A lone tryptophan, in a helix it shares with lysine and asparagine residues, is the most distinctive feature of this site. The target is a helix-turn-helix domain from Bacillota, possibly one part of a larger protein, and the binder is a 119-residue nanobody. Every structure here, like every gain, loss or tie, comes from computation and not from measurement.

Target sequence: MNINILKTLMEKENISMYRLSKLSGIENKSIWNIVNNKRKDPQISTVVKIAKALDLTNDEFAELCGYRKDD

Starting nanobody: QVQLVESGGGLVQAGGSLRLSCAASGITVSKYNMGWYRQAPGKERELVAGIDTDPGFLYYADSVKGRFTISRDNAKNTVYLQMNSLKPEDTAVYYCAADRLSASSLTYWGQGTQVTVSS

In silico complex, binder last:
């Protein structure tokens, strides 16, 4: 997961780590570790919870995951 | 110019307490994700405690949970780390860090303060 993209999406939506934790249901320690670049490869289920909490478009989700491929 | 200045380190006996201070200038601490890191000789720097822009959202490493308390004084633009029940394994250089949670911003670091816990 691209942490710089995550921070950009959080800033765009004006969402704090606290709010992300509440919206996603992900616990405090995991949010801190993810946002502060301590956990660079979280589980896919965790990434999906973040994407749903931020209400991402499919394009934004692909950028967050570092995936851009025209299929 | 951003500066973070740590103070309050020193030599303390095991079981003792210290309070670290991080006085900030050039930034407003309430707008930053503030953290305390530590680095012991031969080890990697680790996040010990953190406080979000929302003051109720805190982080503690498992090794310090229940013993350390992070806090913020917005009027003094200062972040504190209260360290109780200190152990020899807490011996490290402690660094204050500020991160705005923006892809365009840098993490700011203090110069560090030495904490030494004798047995």
């Amino acid at each position: 997961m691209n942490i710089n993209i995550l921070k950009t999406l959080m800033e765009k939506e004006n969402i704090s780590m606290y709010r992300l934790s509440k919206l996603s249901g992900i616990e405090n320690k995991s949010i801190w570790n993810i946002v502060n670049n301590k956990r660079k490869d979280p589980q896919i289920s965790t990434v999906v919870k973040i994407a749903k909490a931020l209400d991402l478009t499919n394009d934004e989700f692909a950028e967050l995951c570092g995936y851009r491929k025209d299929d | 110019q951003v500066q973070l200045v740590e103070s309050g380190g020193g030599l303390v006996q095991a079981g003792g307490s210290l309070r670290l201070s991080c006085a900030a200038s050039g930034i407003t601490v309430s707008k930053y994700n503030m953290g305390w890191y530590r680095q012991a000789p031969g080890k990697e720097r680790e996040l010990v405690a953190g406080i979000d822009t929302d003051p109720g959202f805190l982080y503690y490493a498992d090794s310090v949970k229940g013993r350390f308390t992070i806090s913020r004084d917005n009027a003094k633009n200062t972040v504190y780390l209260q360290m109780n029940s200190l152990k020899p394994e807490d011996t490290a250089v402690y660094y204050c860090a500020a991160d705005r949670l923006s892809a365009s911003s840098l993490t700011y670091w203090g110069q560090g303060t030495q904490v030494t816990v004798s047995s």

Residues are numbered sequentially along each chain, with no antibody numbering scheme. The starting design, which cannot be placed on the target with confidence, is the first running best.

Round 1 makes the mutation Y59→V in CDR2, and its predicted effect on binding is positive. The nanobody now has a credible pose, with V59 resting against the target's N28, K29 and W32. A compact hydrophobic side chain plausibly fits beside the tryptophan ring and the lysine's carbon chain better than a long tyrosine does. V59 is carried forward.

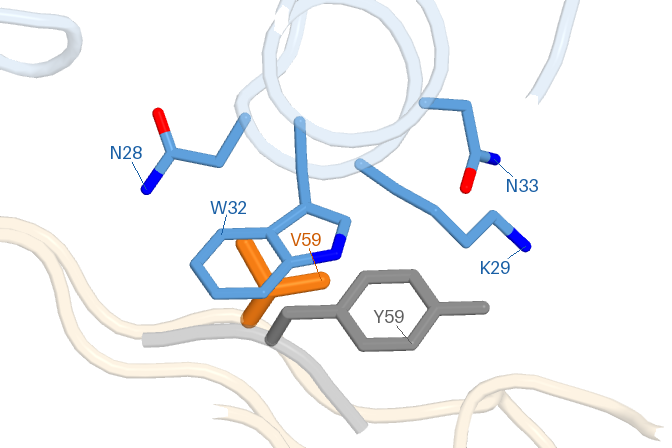
Y59→V beside the target's N28, K29, W32 and N33, with the old side chain in gray, the new one in orange and target residues in blue. Here and below, any dashes link polar atoms that lie close in one sampled model; the text counts only contacts that most of the models share.

Round 2 pairs G50→S with F57→K in CDR2 and is flagged for a possible large affinity loss. In the running best, G50 grazes the target's W32, while F57 lies against its M17, Y18, N28, I31 and W32. The variant has no reliable pose. Lysine puts a charge into a largely hydrophobic patch and serine may crowd the tryptophan, but the two effects cannot be separated. Both mutations are dropped.

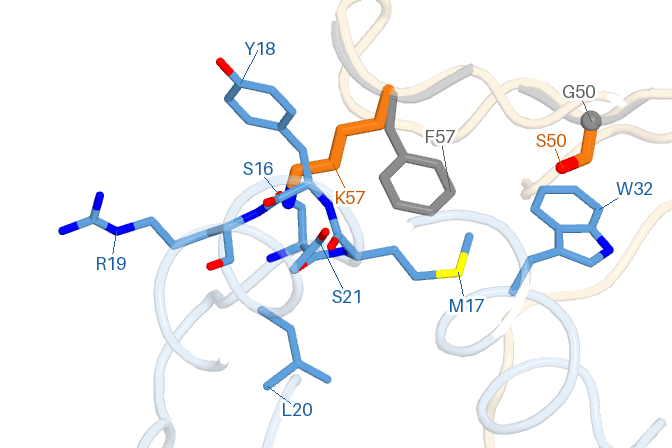
G50→S and F57→K laid onto the earlier pose, near the target's M17, Y18 and W32.

Round 3 puts D52→V in CDR2, and predicted affinity decreases relative to the running best. D52 hydrogen-bonds to the backbone of the target's M17 and Y18 and also touches M17. Valine's side chain cannot form hydrogen bonds, which may be why the pose becomes uncertain. D52 stays.

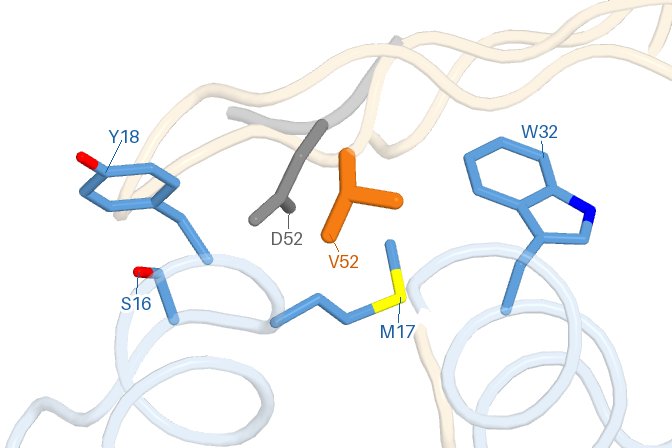
D52→V laid onto the earlier pose, near the target's S16, M17, Y18 and W32.

Round 4 tries D52→R, and the predicted effect on binding is strongly negative, with no dependable pose. The target's M17 and Y18 lie at the start of a helix, where exposed backbone NH groups typically welcome a short, negatively charged acceptor. Arginine is a long, positive donor and seems poorly suited to that job. It is discarded.

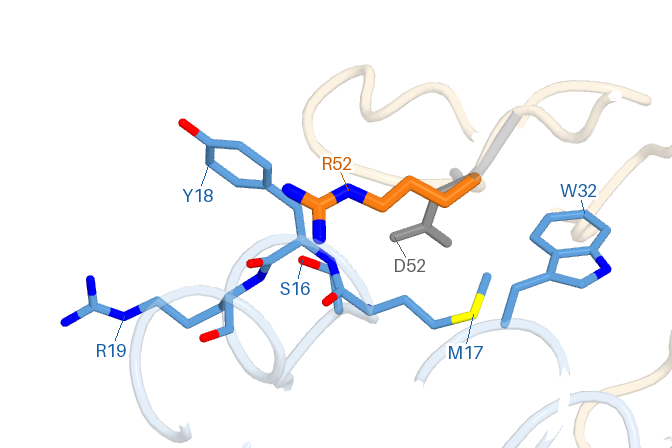
D52→R laid onto the earlier pose, near the target's M17, Y18 and R19.

Round 5 combines N33→Q in CDR1 with the reversion V59→Y and draws a flag for possible affinity loss. The binder's N33 sits against the target's M17 and W32 and hydrogen-bonds to its N36, while V59 covers N28, K29 and W32. The variant cannot be placed reliably. That agrees with round 1 on tyrosine at 59, so it says little about glutamine at 33. Neither is kept.

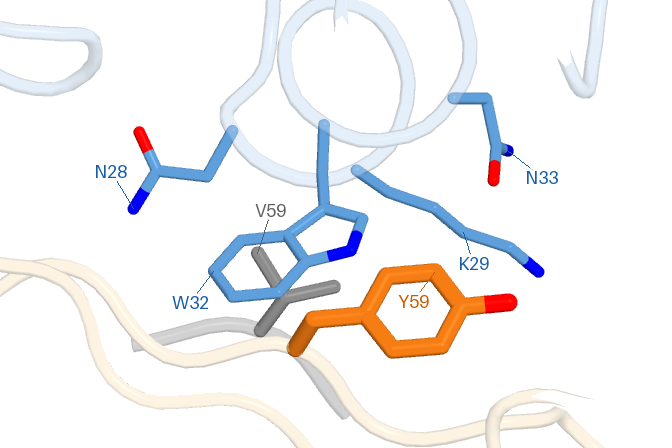
V59→Y beside the target's N28, K29, W32 and N33.

Round 6 makes D52→I, and modelled affinity falls far below that of the running best. The pose is again unresolved. Isoleucine could in principle lean on the target's M17, but like valine it offers nothing to the backbone that aspartate engages. Hydrophobic bulk appears to be no substitute, and D52 remains.

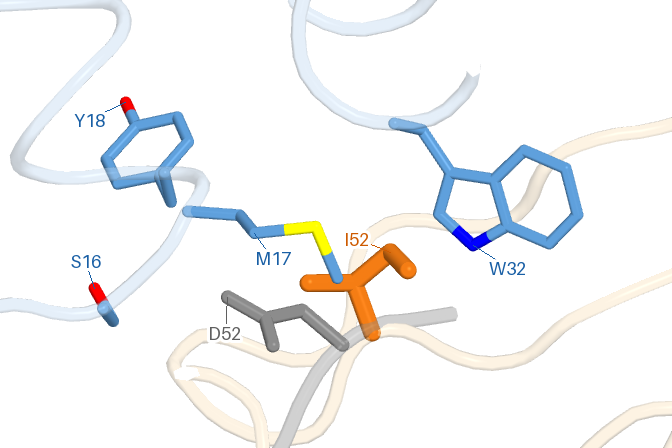
D52→I laid onto the earlier pose, near the target's S16, M17, Y18 and W32.

Round 7 tests N33→Y on the binder, and the computed effect on binding is negative. Asparagine fits against the target's M17 and W32 while reaching N36 with a hydrogen bond, whereas the tyrosine variant has no trustworthy pose. The space may be too tight for a ring, so asparagine is retained.

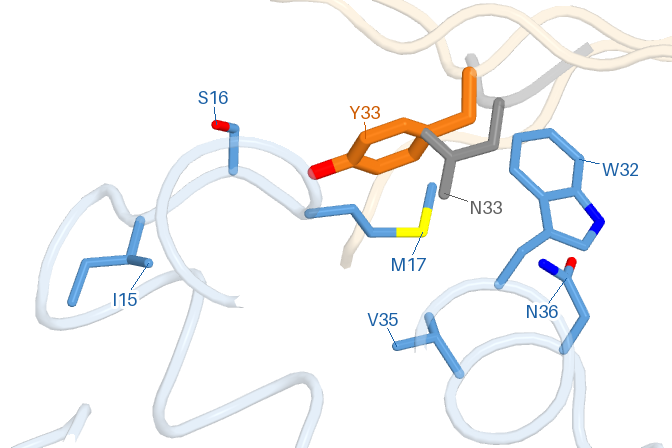
N33→Y near the target's M17, W32, V35 and N36.

Round 8 brings D99→Y to CDR3, flagged as a possible no-op for affinity. D99 touches the target's N36, while tyrosine hydrogen-bonds to it and also meets W32. However, the binder's N33 loses its own contacts with those residues, and the backbone of its R100 loses a hydrogen bond to the target's K7. Gains and losses seem to cancel, and the running best stands.

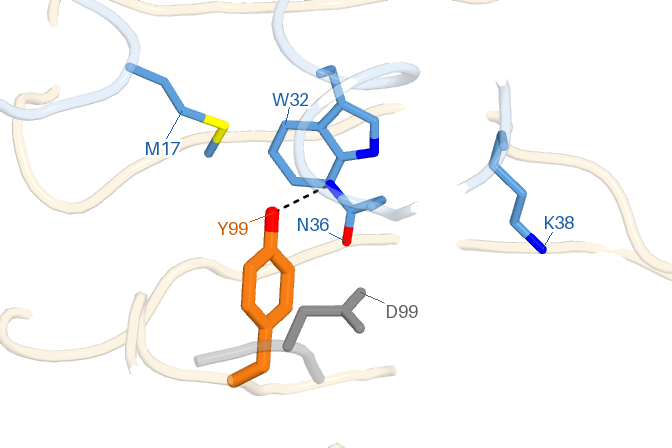
D99→Y near the target's M17, W32, N36 and K38.

Round 9 places D99→T on the binder, and expected affinity is lower than for the running best. The aspartate's contact with the target's N36 gives way to an uncertain pose. Lost charge alone is a weak explanation, since uncharged tyrosine is tolerated. The short, branched threonine may simply offer nothing in exchange. It is not adopted.

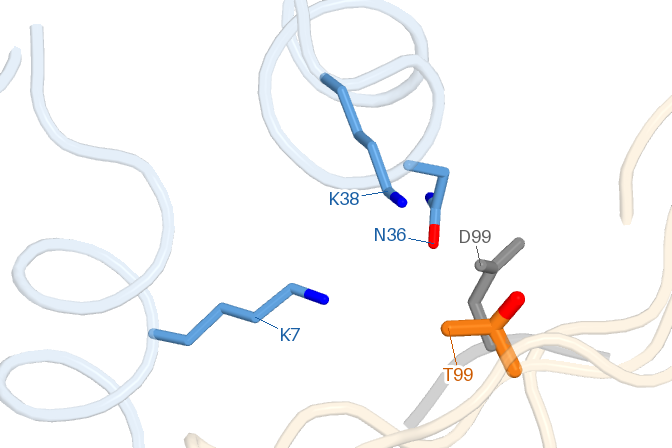
D99→T near the target's K7, N36 and K38.

Round 10 makes L58→R in CDR2, and the predicted effect on binding is neutral. L58 engages the target's N28 through a backbone hydrogen bond, while R58 only brushes that residue. The binder's A103 also slips off the target's N4. These losses do not explain the tie, though the side chain at 58 appears to matter little. Leucine stays.

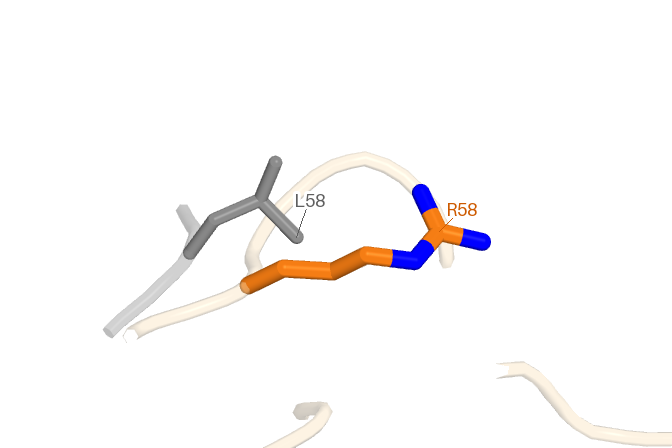
L58→R, with no target residue close enough to be drawn.

Round 11 joins D52→M with D99→Y and is flagged for a possible large drop in affinity. It replaces both the aspartate that bonds to the backbone of the target's M17 and Y18 and the one touching N36, and no convincing pose results. D99→Y is neutral alone, so suspicion falls on position 52, although methionine is not tested separately. The pair is set aside.

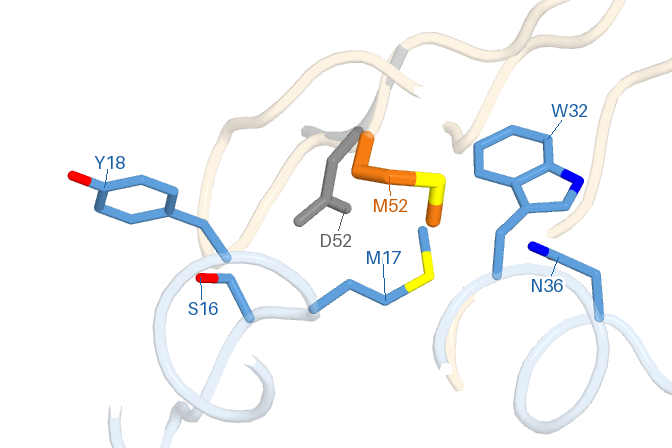
D52→M laid onto the earlier pose, near the target's M17, Y18, W32 and N36.

Round 12 couples D52→M with S105→K in CDR3, and predicted affinity decreases sharply against the running best. S105 hydrogen-bonds to the target's K7, so lysine would replace an acceptor with a like charge. The pose is unreliable, but with D52 also gone the cost cannot be assigned to either mutation. Both are left behind.

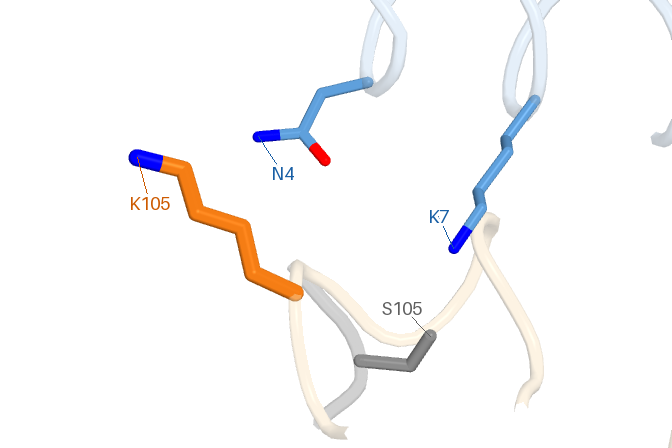
S105→K laid onto the earlier pose, near the target's N4 and K7.

Round 13 introduces G35→L in CDR1, and the modelled effect on binding is strongly negative. The binder's G35 makes only glancing contact with the target's W32, and the leucine variant cannot be positioned with confidence. Glycine probably leaves room that the tryptophan needs, so a light contact is not necessarily a gap worth filling. G35 is kept.

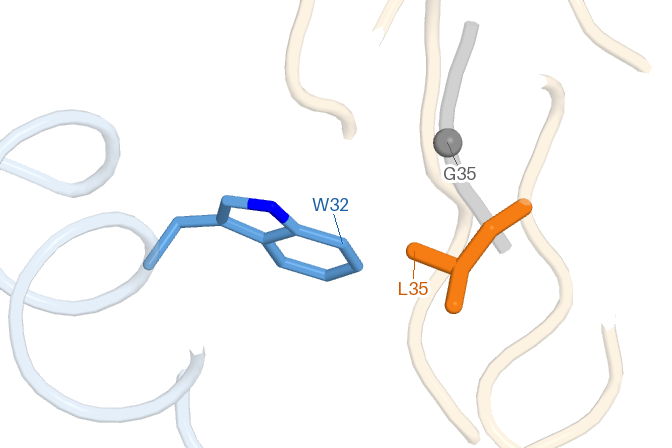
G35→L beside the target's W32.

Round 14 tries S102→Y in CDR3, and the flag reads possible no-op for affinity. Serine skims the target's K7 and E11, whereas tyrosine settles against E11. The binder's D99 gains a salt bridge with K7, but both D99 and the binder's N33 lose their links to the target's N36. This looks like an even trade, and the running best is unchanged.

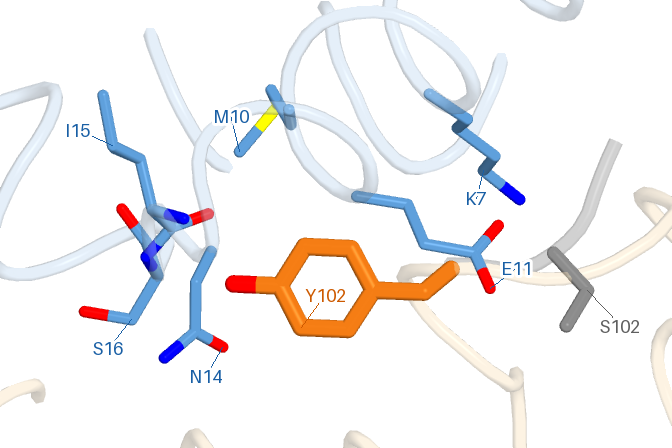
S102→Y near the target's K7, M10 and E11.

Round 15 makes F57→W in CDR2, and predicted affinity increases relative to the running best. Tryptophan keeps the contacts with the target's M17, Y18, N28 and W32, though not I31. Elsewhere, the binder's L47 reaches the target's N33, W109 meets K38, and the S104 backbone bonds to K7, while L101 leaves M10 and S105 releases K7. The broader ring may cover the hydrophobic patch better and reseat the nanobody slightly. W57 is carried forward.

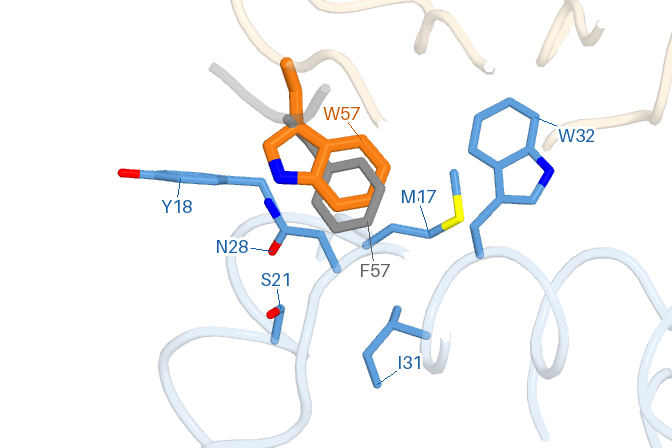
F57→W among the target's M17, Y18, S21, N28, I31 and W32.

Round 16 tests M34→V in CDR1, and the expected effect on binding is negative. Both side chains have only marginal contact with the target's W32, so the contacts do not account for the result. This position usually faces a nanobody's core, where valine might support the loop less well. M34 stays.

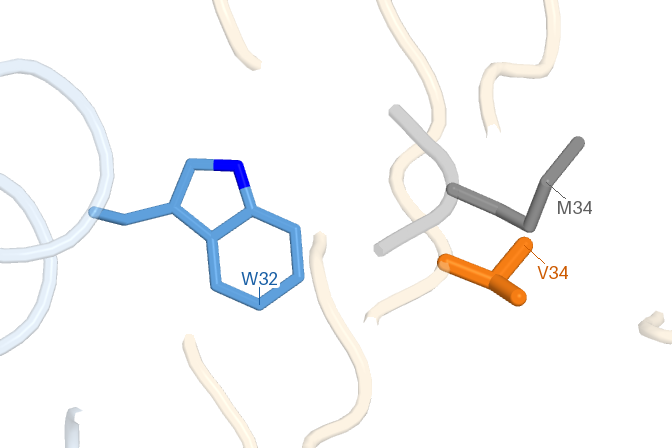
M34→V near the target's W32.

Round 17 combines L101→M and S104→H in CDR3 and is flagged for a possible affinity gain. Where L101 only grazes the target's K7, the flexible methionine reaches the hydrophobic M10 and V35. H104 keeps serine's backbone hydrogen bond to the target's N4 and loses the one to K7, but adds side-chain hydrogen bonding and packing with N4. The binder's S105 also regains its bond to K7. Either mutation could be responsible, and both are carried forward.

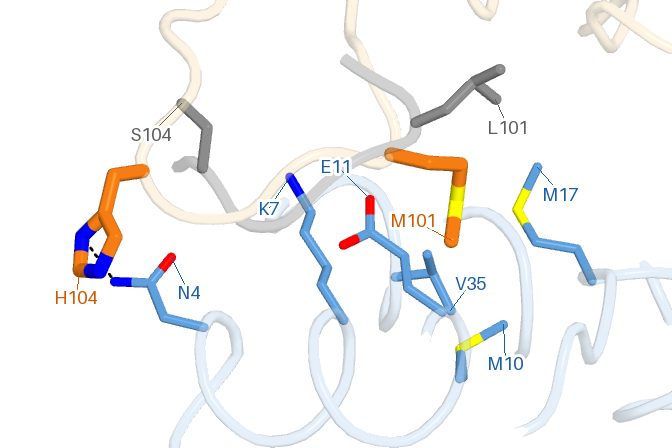
L101→M and S104→H near the target's N4, K7, M10 and V35.

Round 18 puts R100→A in CDR3, and computed affinity rises above that of the running best. Both residues hydrogen-bond to the target's K7 through their backbone, so the contacts show no cause. Removing a long, positive side chain near a lysine-bearing surface may ease repulsion. A100 is adopted.

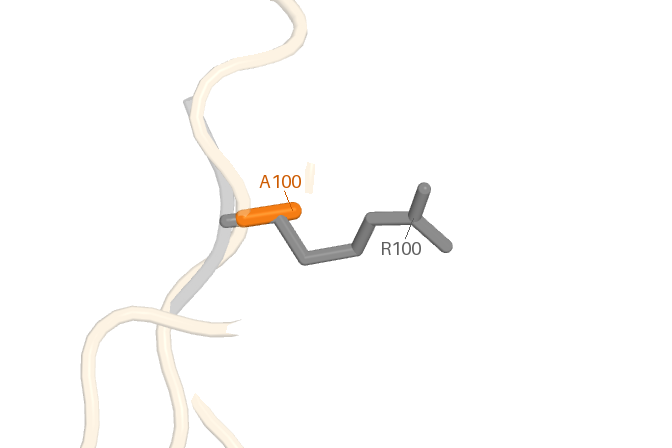
R100→A, with no target residue close enough to be drawn.

Round 19 makes the reversion W57→F, and its predicted effect on binding is negative. By now W57 lies against the target's M17, Y18, N28 and I31, and phenylalanine exchanges I31 for W32. The binder's D52 gains contact with M17, but L47 loses the target's N33 and the S102 backbone loses its hydrogen bond to E11. As in round 15, the larger ring seems to favor a better overall seating, and W57 stays.

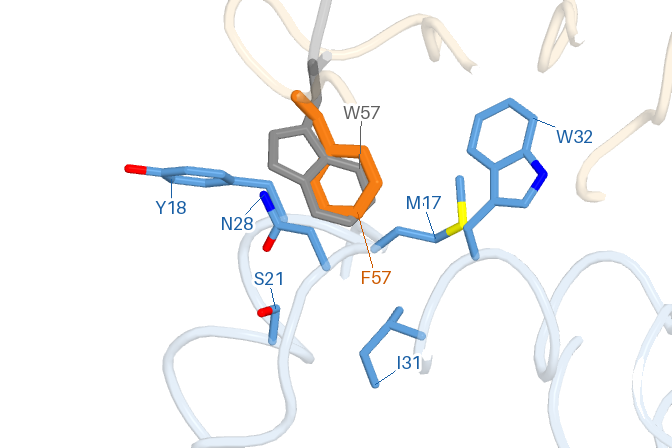
W57→F among the target's M17, Y18, S21, N28, I31 and W32.

The overall best is the design from round 18, carrying Y59→V, F57→W, L101→M, S104→H and R100→A. It has a confidently modelled interface and is predicted to bind far better than the start.

Final nanobody: QVQLVESGGGLVQAGGSLRLSCAASGITVSKYNMGWYRQAPGKERELVAGIDTDPGWLVYADSVKGRFTISRDNAKNTVYLQMNSLKPEDTAVYYCAADAMSAHSLTYWGQGTQVTVSS

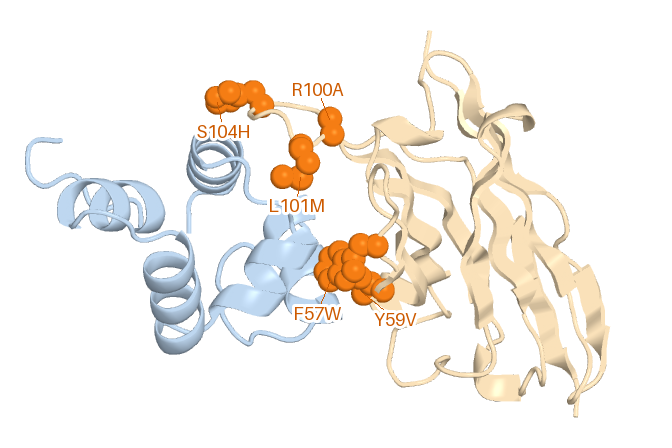
The whole final complex, with the target in pale blue, the binder in pale orange and the side chains that differ from the start as orange spheres.

The predictions favor a binder that surrounds the target's W32 without crowding it. That means a compact hydrophobic valine at 59, a small polar asparagine at 33 that also bonds to the target's N36, and glycine at 35, with the framework's Y37 and L47 completing the enclosure. The adjoining target patch of M17, Y18, N28 and I31 suits a large aromatic at 57, with tryptophan preferred to phenylalanine.

Along CDR3, the models favor alanine over arginine at 100, and methionine at 101 together with histidine at 104, facing the target's M10 and V35 and its N4 respectively. Hydrogen bonds from the binder's S105 and the backbones of A100 and S102 hold the target's K7 and E11. The target's K38 is met by a salt bridge from D99, along with T107, Y37 and W109. The binder's D62 sits near the like-charged E27 of the target, a possible weakness that remains untested.

The predictions argue against leucine at 35, tyrosine at 33 or 59, valine at 34 and threonine at 99, while extra bulk at 58, 99 or 102 brings no net gain. Above all, they favor keeping aspartate at 52. It is not among the final model's contacts, but every variant that replaces it, all tested while 57 is still phenylalanine, is predicted to bind less well.